Design review of a minibinder against a B12-binding domain-containing protein

The target was a B12-binding domain-containing protein from the Terrabacteria group, or possibly one domain of it: MTVIGAAIESDAHTVGIDAIFNAKGFAGHYGLERFPAFRTLNLGAQVSCEALLRRAAAEQAEAILVSQVVTQKNVHIHNLTKLIELAEAEDVRDRYLFIVGGPRISHAFAKELGYDAGFGPGSTASTVASYLAQELIARKGSVS

The starting design was a minibinder of 69 residues: SEERREEMIELLAVLFELAEENIRKKNKKATKEDKKKRRELYEKLMKNVGLISDEEIQAFAKELQKLIQ

Here is the predicted structure of the unmutated complex.
């Protein structure tokens, strides 16, 4: 299963997305790269929403993980909304699990923006991996 | 399809590993019971991988999630 991650648009912070993906992990929680079930593609920072969706389609991703650290002038709301609206406009919203993380993110906030899940302070790579595995199992089981 | 089911089983392996990590972080009494539950689920999966239904895979995922929490 392919998981693509990025810090989108003007956000240049890679520490959060690297902590989720990196096999060595962070704070005693190993990243997604350690699991054979996940093929991880960390696109880094300053990735446009358009480029992210193009790469997700090209790589046949099943989940998109977005990091947003910068919240000044609500730029994170603008960037996160742009991604979801673009996916809806291209009729690909339901193709992927859309997951957002960041220091100002909560699950309820992410759901309000149209994301499947949000992970804020206190979330770890293990939290994200557990969510991905459970939700992908559920999604794949409902196809029959 | 068999491919879809194989993918679900690979995702179960993620949950098995996460459950083991969480067991190491609990106190010894809870850890012993949780280790038994995890081992039983793993053995059932390995014995039945070709015969396990989608519903059973989802039930295993749910039980493993309890061990991760």
């Amino acid at each position: 299963m392919t998981v693509i991650g990025a810090a989108i648009e003007s956000d240049a912070h890679t520490v959060g997305i690297d902590a989720i993906f990196n096999a060595k992990g962070f704070a005693g929680h190993y990243g997604l790269e350690r699991f054979p079930a996940f093929r991880t593609l960390n696109l880094g920072a300053q990735v446009s929403c358009e480029a992210l969706l193009r790469r997700a389609a090209a790589e046949q991703a099943e989940a998109i993980l977005v990091s947003q650290v910068v919240t000044q002038k609500n730029v994170h709301i603008h960037n996160l909304t742009k991604l979801i609206e673009l996916a809806e406009a291209e009729d690909v919203r339901d193709r992927y699990l859309f997951i957002v993380g960041g220091p100002r993110i909560s699950h309820a906030f992410a759901k309000e923006l149209g994301y499947d899940a949000g992970f804020g302070p206190g979330s770890t790579a293990s939290t994200v991996a557990s969510y991905l595995a459970q939700e992908l199992i559920a999604r794949k089981g409902s196809v029959s | 399809s068999e491919e879809r089911r194989e993918e679900m089983i690979e995702l179960l392996a993620v949950l098995f590993e996460l459950a083991e990590e969480n067991i190491r972080k609990k106190n010894k009494k809870a850890t012993k019971e949780d280790k038994k539950k995890r081992r039983e689920l793993y053995e059932k999966l390995m014995k039945n991988v070709g015969l396990i239904s989608d519903e059973e895979i989802q039930a295993f995922a749910k039980e493993l999630q309890k061990l991760i929490q």

The site centered on a helical stretch of the target from Ser126 to Gly141, together with nearby Met1, Arg34, Phe35, Ala37 and Phe38. The binder's first helix laid Met8, Leu11, Leu12, Val14, Leu15 and Leu18 along this largely nonpolar surface. Salt bridges flanked that row, from binder Glu7 to target Lys140 and from binder Glu21 to target Arg34. The binder's third helix added Ala61 against target Ile137, and Gln65 and Ile68 at target Ser130.

All structures were computed, and every verdict on binding is a prediction from a modeled interface, not a measurement. Each mutant was made from and compared with the baseline, the best design up to that point.

The first mutant combined L18F, E21R and A61N and was predicted to underperform the baseline by a wide margin. Binder Leu18 had rested among target Phe35, Ser126, Ala129 and Ser130, Glu21 had paired with target Arg34, and Ala61 had touched target Ile137. The mutant could not be placed reliably on the target, so its contacts were unknown. Crowding by the phenylalanine, repulsion between the arginines and a polar amide beside Ile137 were all plausible causes, but could not be separated. The starting design stayed as the baseline.

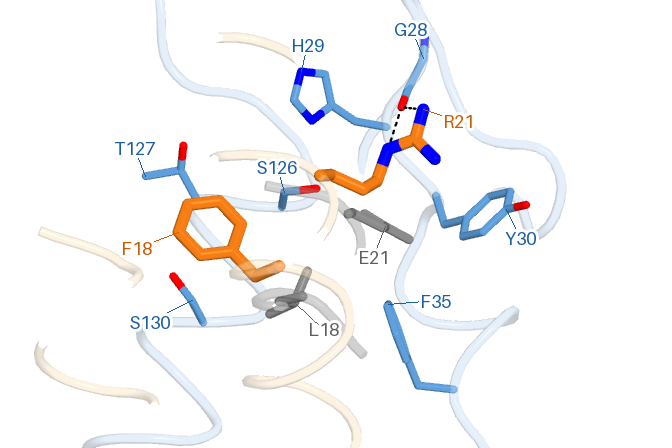
L18F and E21R are shown with old side chains in gray, new ones in orange and target residues in blue, including Tyr30, Phe35, Ser126 and Ser130. The close-ups each come from a single predicted structure, whose polar contacts are dashed; the description keeps to bonds found in a majority of the models.

E17Q, in the first helix, seemed to help predicted binding. Binder Glu17 had leaned against target Phe35, and Gln17 did the same, so the gain came with no new contact. Glutamine has much the same shape as glutamate without the charge, and a neutral amide may have been easier to accommodate beside an aromatic ring. The substitution was carried forward.

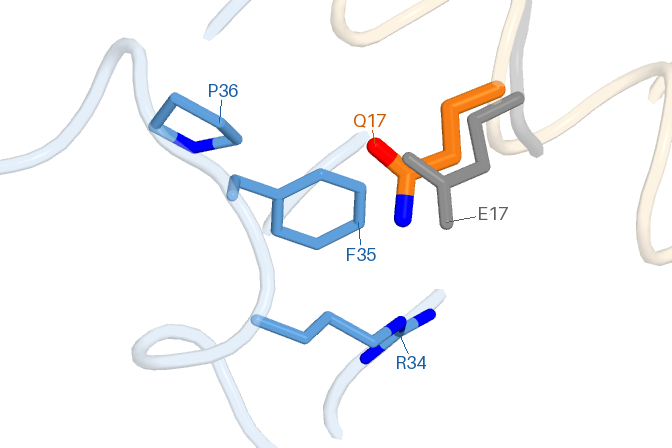
E17Q is shown beside target Arg34, Phe35 and Pro36.

Set against N22K, the baseline was expected to remain the better binder. Neither asparagine nor lysine at this first-helix position made a lasting contact with the target. Elsewhere, binder Leu11 lost its contact with target Phe38, while binder Glu7 no longer lay near the like charge of target Glu62. A small shift that cost nonpolar packing may have outweighed the relief from repulsion, though the evidence was indirect. Asn22 was kept.

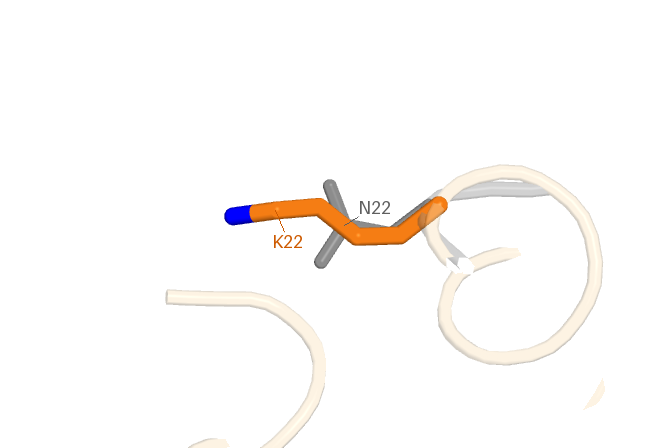
N22K is shown with no target residue close enough to draw.

Modeling suggested that with N27P the binder gained affinity for the target. Position 27 lay in the loop between the binder's first two helices and engaged the target in neither form. Proline restricts the backbone and may have steadied the arrangement of the helices. A hydrogen bond did appear from binder Gln58 to the backbone of target Ala138, although its part in the gain was uncertain. Pro27 joined Gln17 in the baseline.

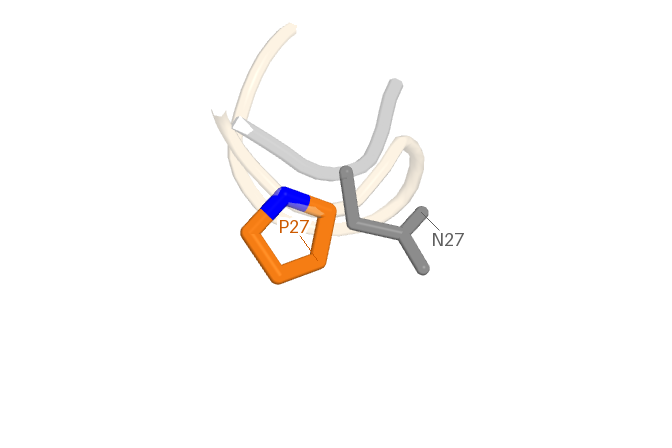
N27P is shown in close-up, with no target residue in range.

With E10I, A61L and I68N, the binder was predicted to bind the target far less readily. Binder Glu10 had only grazed target Met1 and Ala37, whereas Ile10 settled against Ala37. Leu61 reached target Gln134 as well as Ile137, and Asn68 gave up the faint contact of Ile68 with target Ser130. Meanwhile binder Leu11 parted from target Phe38, binder Asp54 parted from target Gly141, and the Gln58 hydrogen bond disappeared. One reading was that the larger residue at 61 wedged the third helix outward, but no substitution was isolated. All three were dropped.

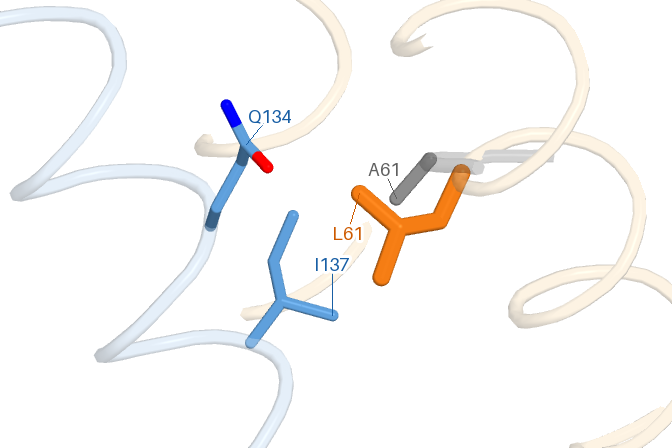
A61L is shown with target Gln134 and Ile137.

Following K37R, the modeled complex was about as stable as before. This second-helix position made no persistent target contact with either side chain, and the exchange preserved its positive charge, which fitted the neutral result. The baseline kept Lys37.

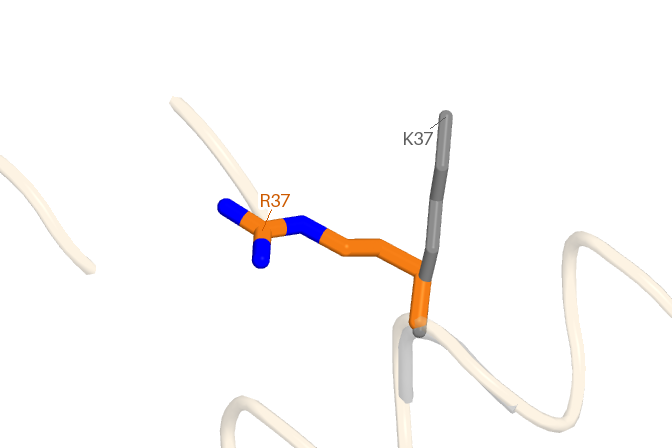
K37R is shown without target residues, none being near enough.

The R38Y mutant was predicted to perform like the baseline. Neither arginine nor tyrosine engaged the target from this position in the second helix. The hydrogen bond from binder Gln58 to target Ala138 was lost at no evident cost, which suggested that it contributed little by itself. The substitution was not adopted.

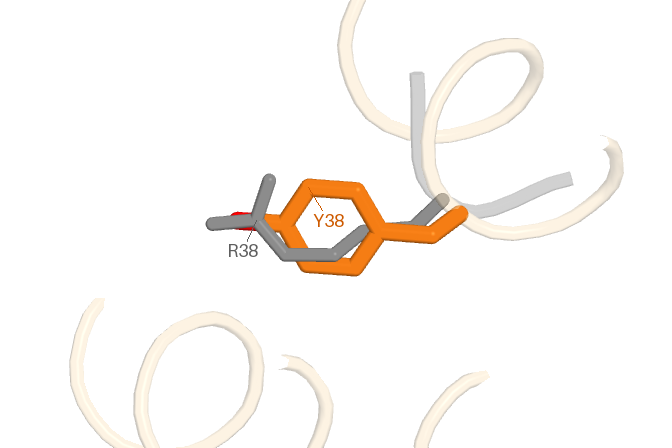
R38Y is shown with no target residue within drawing distance.

Taken together, E3K, R5K and T31A appeared to help binding in the model. Positions 3 and 5 lay early in the binder's first helix and position 31 in its second. None held a target contact before or after, so the contacts did not explain the gain. E3K made the binder's net charge more positive, and alanine generally suits a helix better than threonine, but no single substitution could be credited. All three entered the baseline.

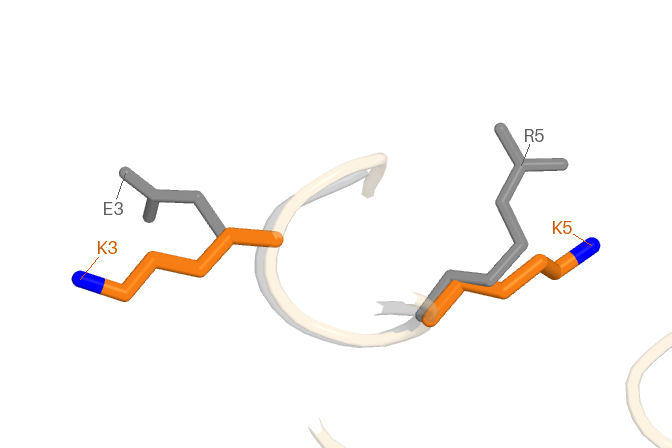
E3K and R5K are shown, with the target too distant to draw.

A binder carrying N48E, Q58I and Q65M was expected to match the baseline. Position 48, in the second helix, stayed clear of the target. In the third helix, Gln58 had by now only brushed target Ile137, Ala138, Gly141 and Ser142, and Ile58 was similarly loose against Ile137 and Gly141. Met65 replaced the hydrogen bonds from Gln65 to target Ser130 and Gln134 with packing against the same residues, and binder Leu15 picked up a contact with Ser130. The added packing may have offset the lost bonds. The baseline was unchanged.

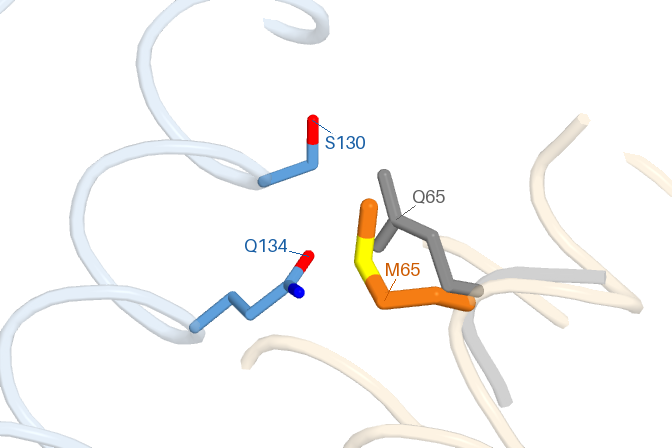
Q65M is shown next to target Ser130 and Gln134.

Modeling indicated that M8I cost the binder affinity for the target. From the first helix, Met8 had stretched across target Ile137, Lys140 and Gly141. Ile8 kept Ile137 and Lys140 but fell short of Gly141, and a new hydrogen bond from binder Gln58 to the backbone of Ile137 did not make up the difference. Both side chains are nonpolar, so shape was the likely issue: flexible methionine can follow the surface beside a glycine, where shorter, branched isoleucine has less reach. Met8 was retained.

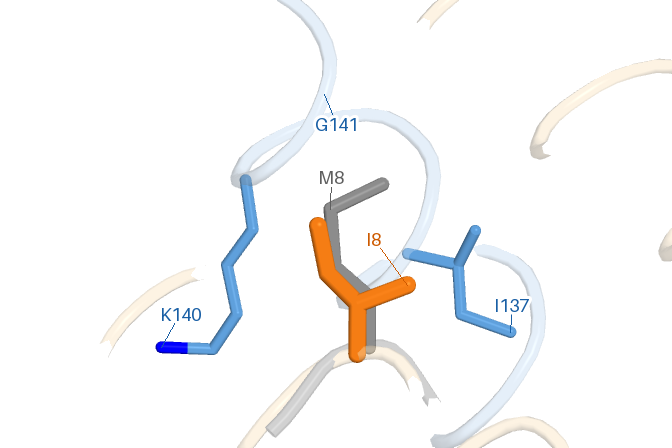
M8I is shown against target Ile137, Lys140 and Gly141.

Given L11F, L15M and A61S, the binder was computed to engage the target much less readily. Binder Leu11 had sat at the heart of the site, among target Met1, Phe38, Ala133, Leu136, Ile137 and Lys140. Phe11 kept most of these neighbors but traded Phe38 for Ala37, as though the ring could not seat where leucine had. Met15 touched target Gln134 in addition to Ala133, and Ser61 brought a polar side chain against target Ile137. Binder Gln58 gained packing and a backbone hydrogen bond at Ile137, but binder Glu7 and Asp54 lost touch with target Met1 and Gly141, respectively. A poorer central fit was a reasonable inference, though any of the substitutions could have contributed. None was kept.

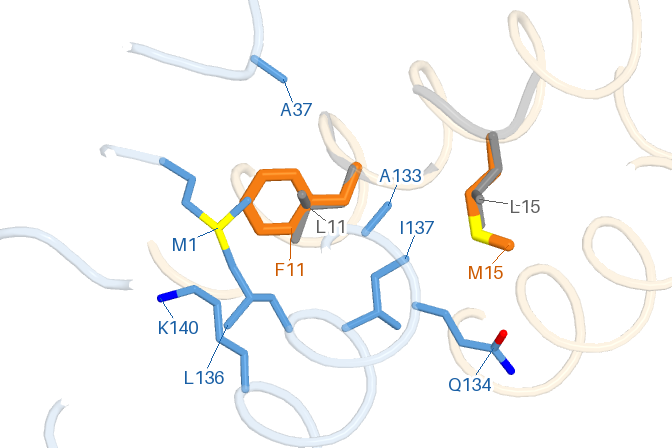
L11F and L15M are shown among target Met1, Ala37, Ala133, Gln134, Leu136, Ile137 and Lys140.

After L15V, L18N and A61T, the complex was predicted to be far less stable. Val15 scarcely reached target Ala133, on which Leu15 had rested. Asn18 formed hydrogen bonds to target Ser130 and the backbone of Ser126, but lacked the leucine's contacts with Phe35 and Ala129. Thr61 touched target Gln134 as well as Ile137. Binder Val14 gained target Ala129, while binder Leu12 came away from target Ile137 and Asp54 from target Gly141. The new hydrogen bonds apparently could not compensate for a thinner nonpolar face, and the mutant was set aside.

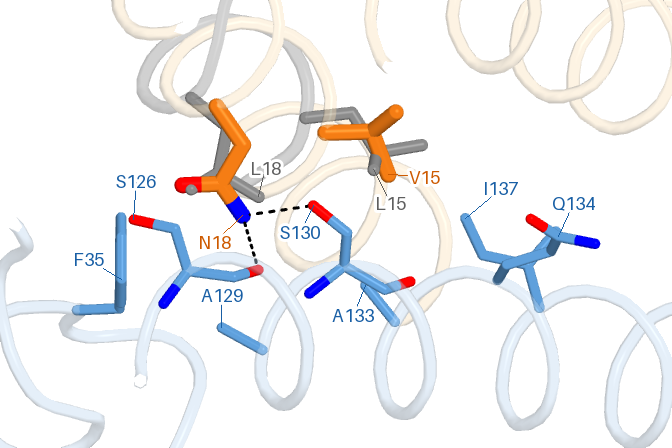
L18N and L15V are shown with target residues including Phe35, Ser126, Ala129, Ser130 and Ala133.

The mutant with V14S, L15Y and D54M fell far below the baseline in predicted binding. Binder Val14 had nestled against target Phe35, Phe38 and Ala133, Leu15 against Ala133, and Asp54 against Gly141. No dependable bound arrangement emerged, leaving no new contacts to compare. Serine may have been too small and polar for the aromatic patch, or tyrosine too bulky over Ala133, and the role of Met54 was unknown. The baseline stood.

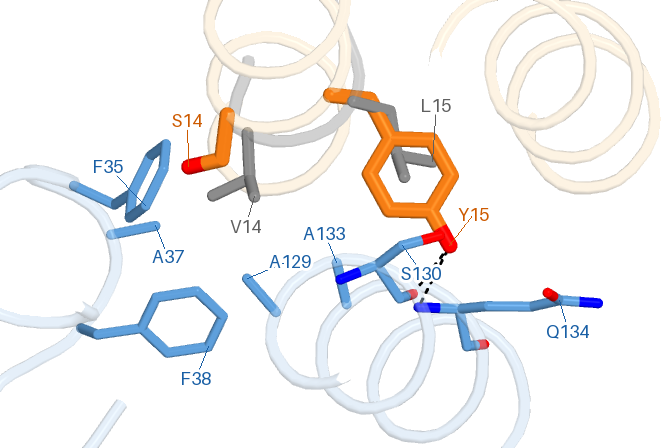
L15Y and V14S are shown near target residues including Phe35, Phe38, Ala133 and Gln134.

On its own, Q65M seemed neutral for predicted binding. Binder Gln65 had hydrogen-bonded to target Ser130 and Gln134, and methionine again lay against both without those bonds. This polar part of the site appeared to accept either kind of contact from a long side chain. Gln65 stayed in place.

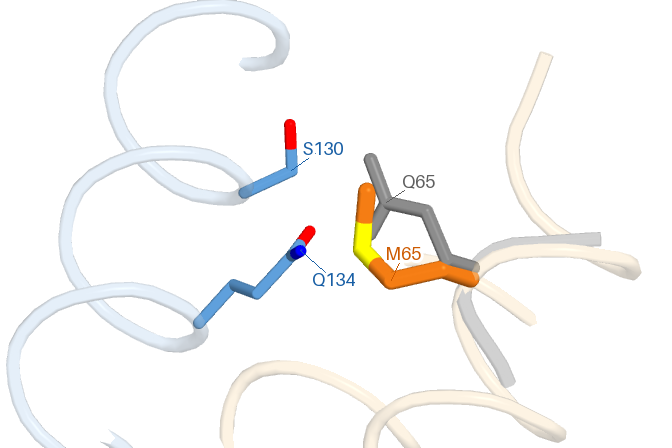
Q65M is shown with target Ser130 and Gln134.

With E2R in place, the binder was expected to equal the baseline. Position 2, at the start of the first helix, had no regular target contact as glutamate or arginine. That reversing its charge made no clear difference argued against positive charge being a general route to improvement. Glu2 was kept.

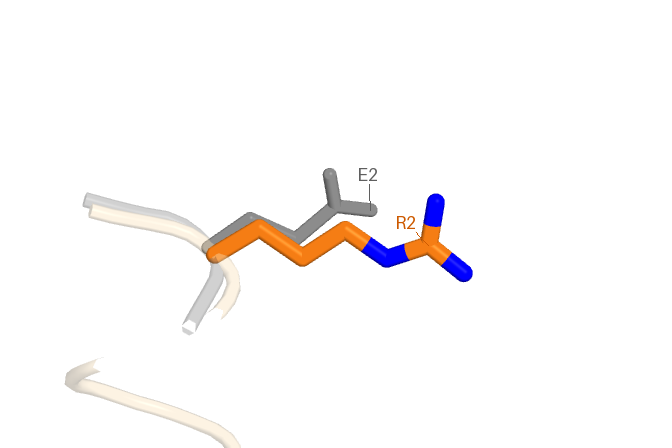
E2R is shown with no target residue near enough to include.

Modeling suggested that with A13K, R24A and Q65M the binder retained its affinity for the target. First-helix positions 13 and 24 were out of steady contact before and after. Met65 once more exchanged hydrogen bonds for packing at target Ser130 and Gln134. Binder Asp54 lost its contact with target Gly141 without apparent penalty, so that loss alone was unlikely to explain the large declines it had accompanied earlier. These substitutions were not carried forward.

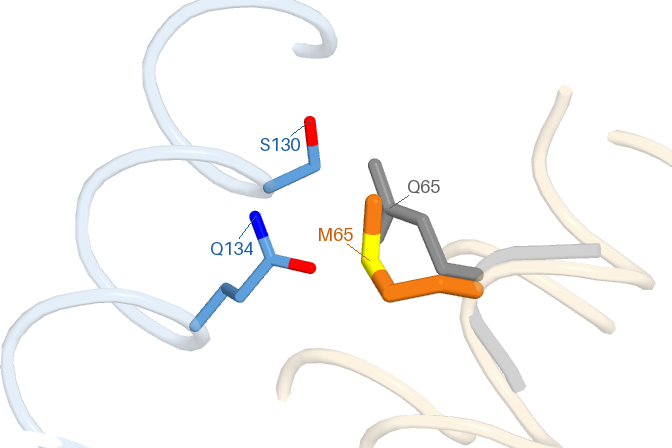
Q65M is shown alongside target Ser130 and Gln134.

When R38Y was tried on the baseline that now included Lys3, Lys5 and Ala31, the binder was predicted to bind much as before. Neither Arg38 nor Tyr38 made a sustained target contact, in agreement with the earlier test. Arg38 remained.

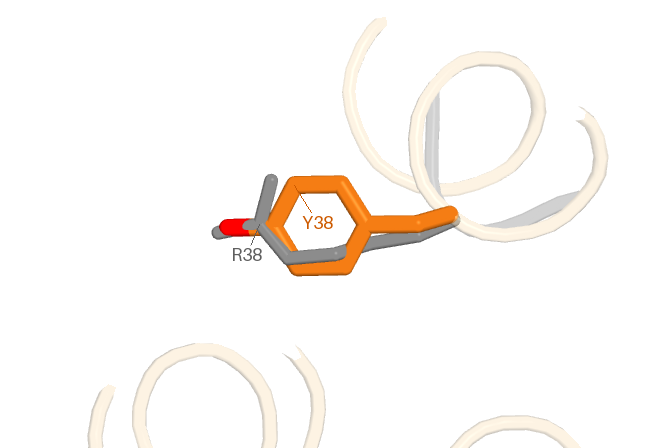
R38Y is shown in close-up, with no target residue close enough to appear.

The best design overall carried E3K, R5K, E17Q, N27P and T31A. It was predicted to bind far better than the starting design, and its interface was modeled with confidence. Its sequence was: SEKRKEEMIELLAVLFQLAEENIRKKPKKAAKEDKKKRRELYEKLMKNVGLISDEEIQAFAKELQKLIQ

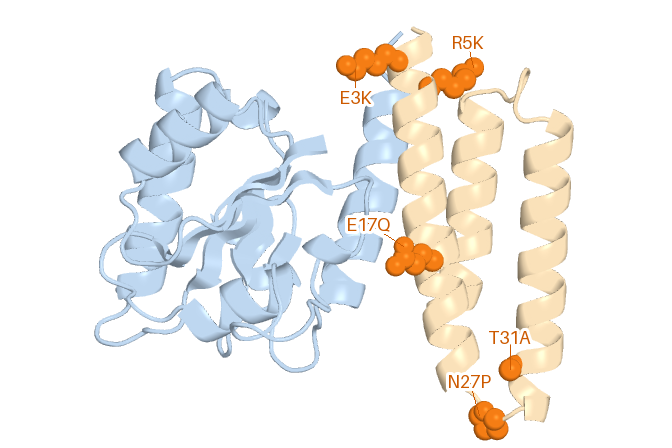
The whole final complex is shown with the target in pale blue, the binder in pale orange and the side chains that differ from the start as orange spheres.

For this target, the predictions favored a helix with a closely fitted nonpolar face. Binder Leu11 occupied the center between target Phe38, Leu136 and Ile137, with Leu12 also on Ile137, Val14 against Phe35 and Phe38, Leu15 over Ala133, and Leu18 spanning Phe35 and Ala129. Binder position 8 did better with long, flexible methionine than with isoleucine, and position 17, beside target Phe35, did better with neutral glutamine than with glutamate. Around this face, binder Arg4 and Glu7 held target Lys140 and binder Glu21 paired with target Arg34, although none of these polar contacts was tested alone. On the binder's third helix, small Ala61 sat against target Ile137, while position 65 accepted either glutamine or methionine.

The predictions disfavored combinations that put aromatic, shorter or polar residues into the row of binder positions 11, 14, 15 and 18, or that enlarged Ala61. Those substitutions always came in groups, so their individual costs remained uncertain. Lysine at binder position 22 was disfavored by itself despite making no steady contact. The other gains came away from the interface, from Pro27 in the loop and from Lys3, Lys5 and Ala31 as a set. Overall, the models favored keeping the nonpolar face intact and refining the rim and scaffold around it.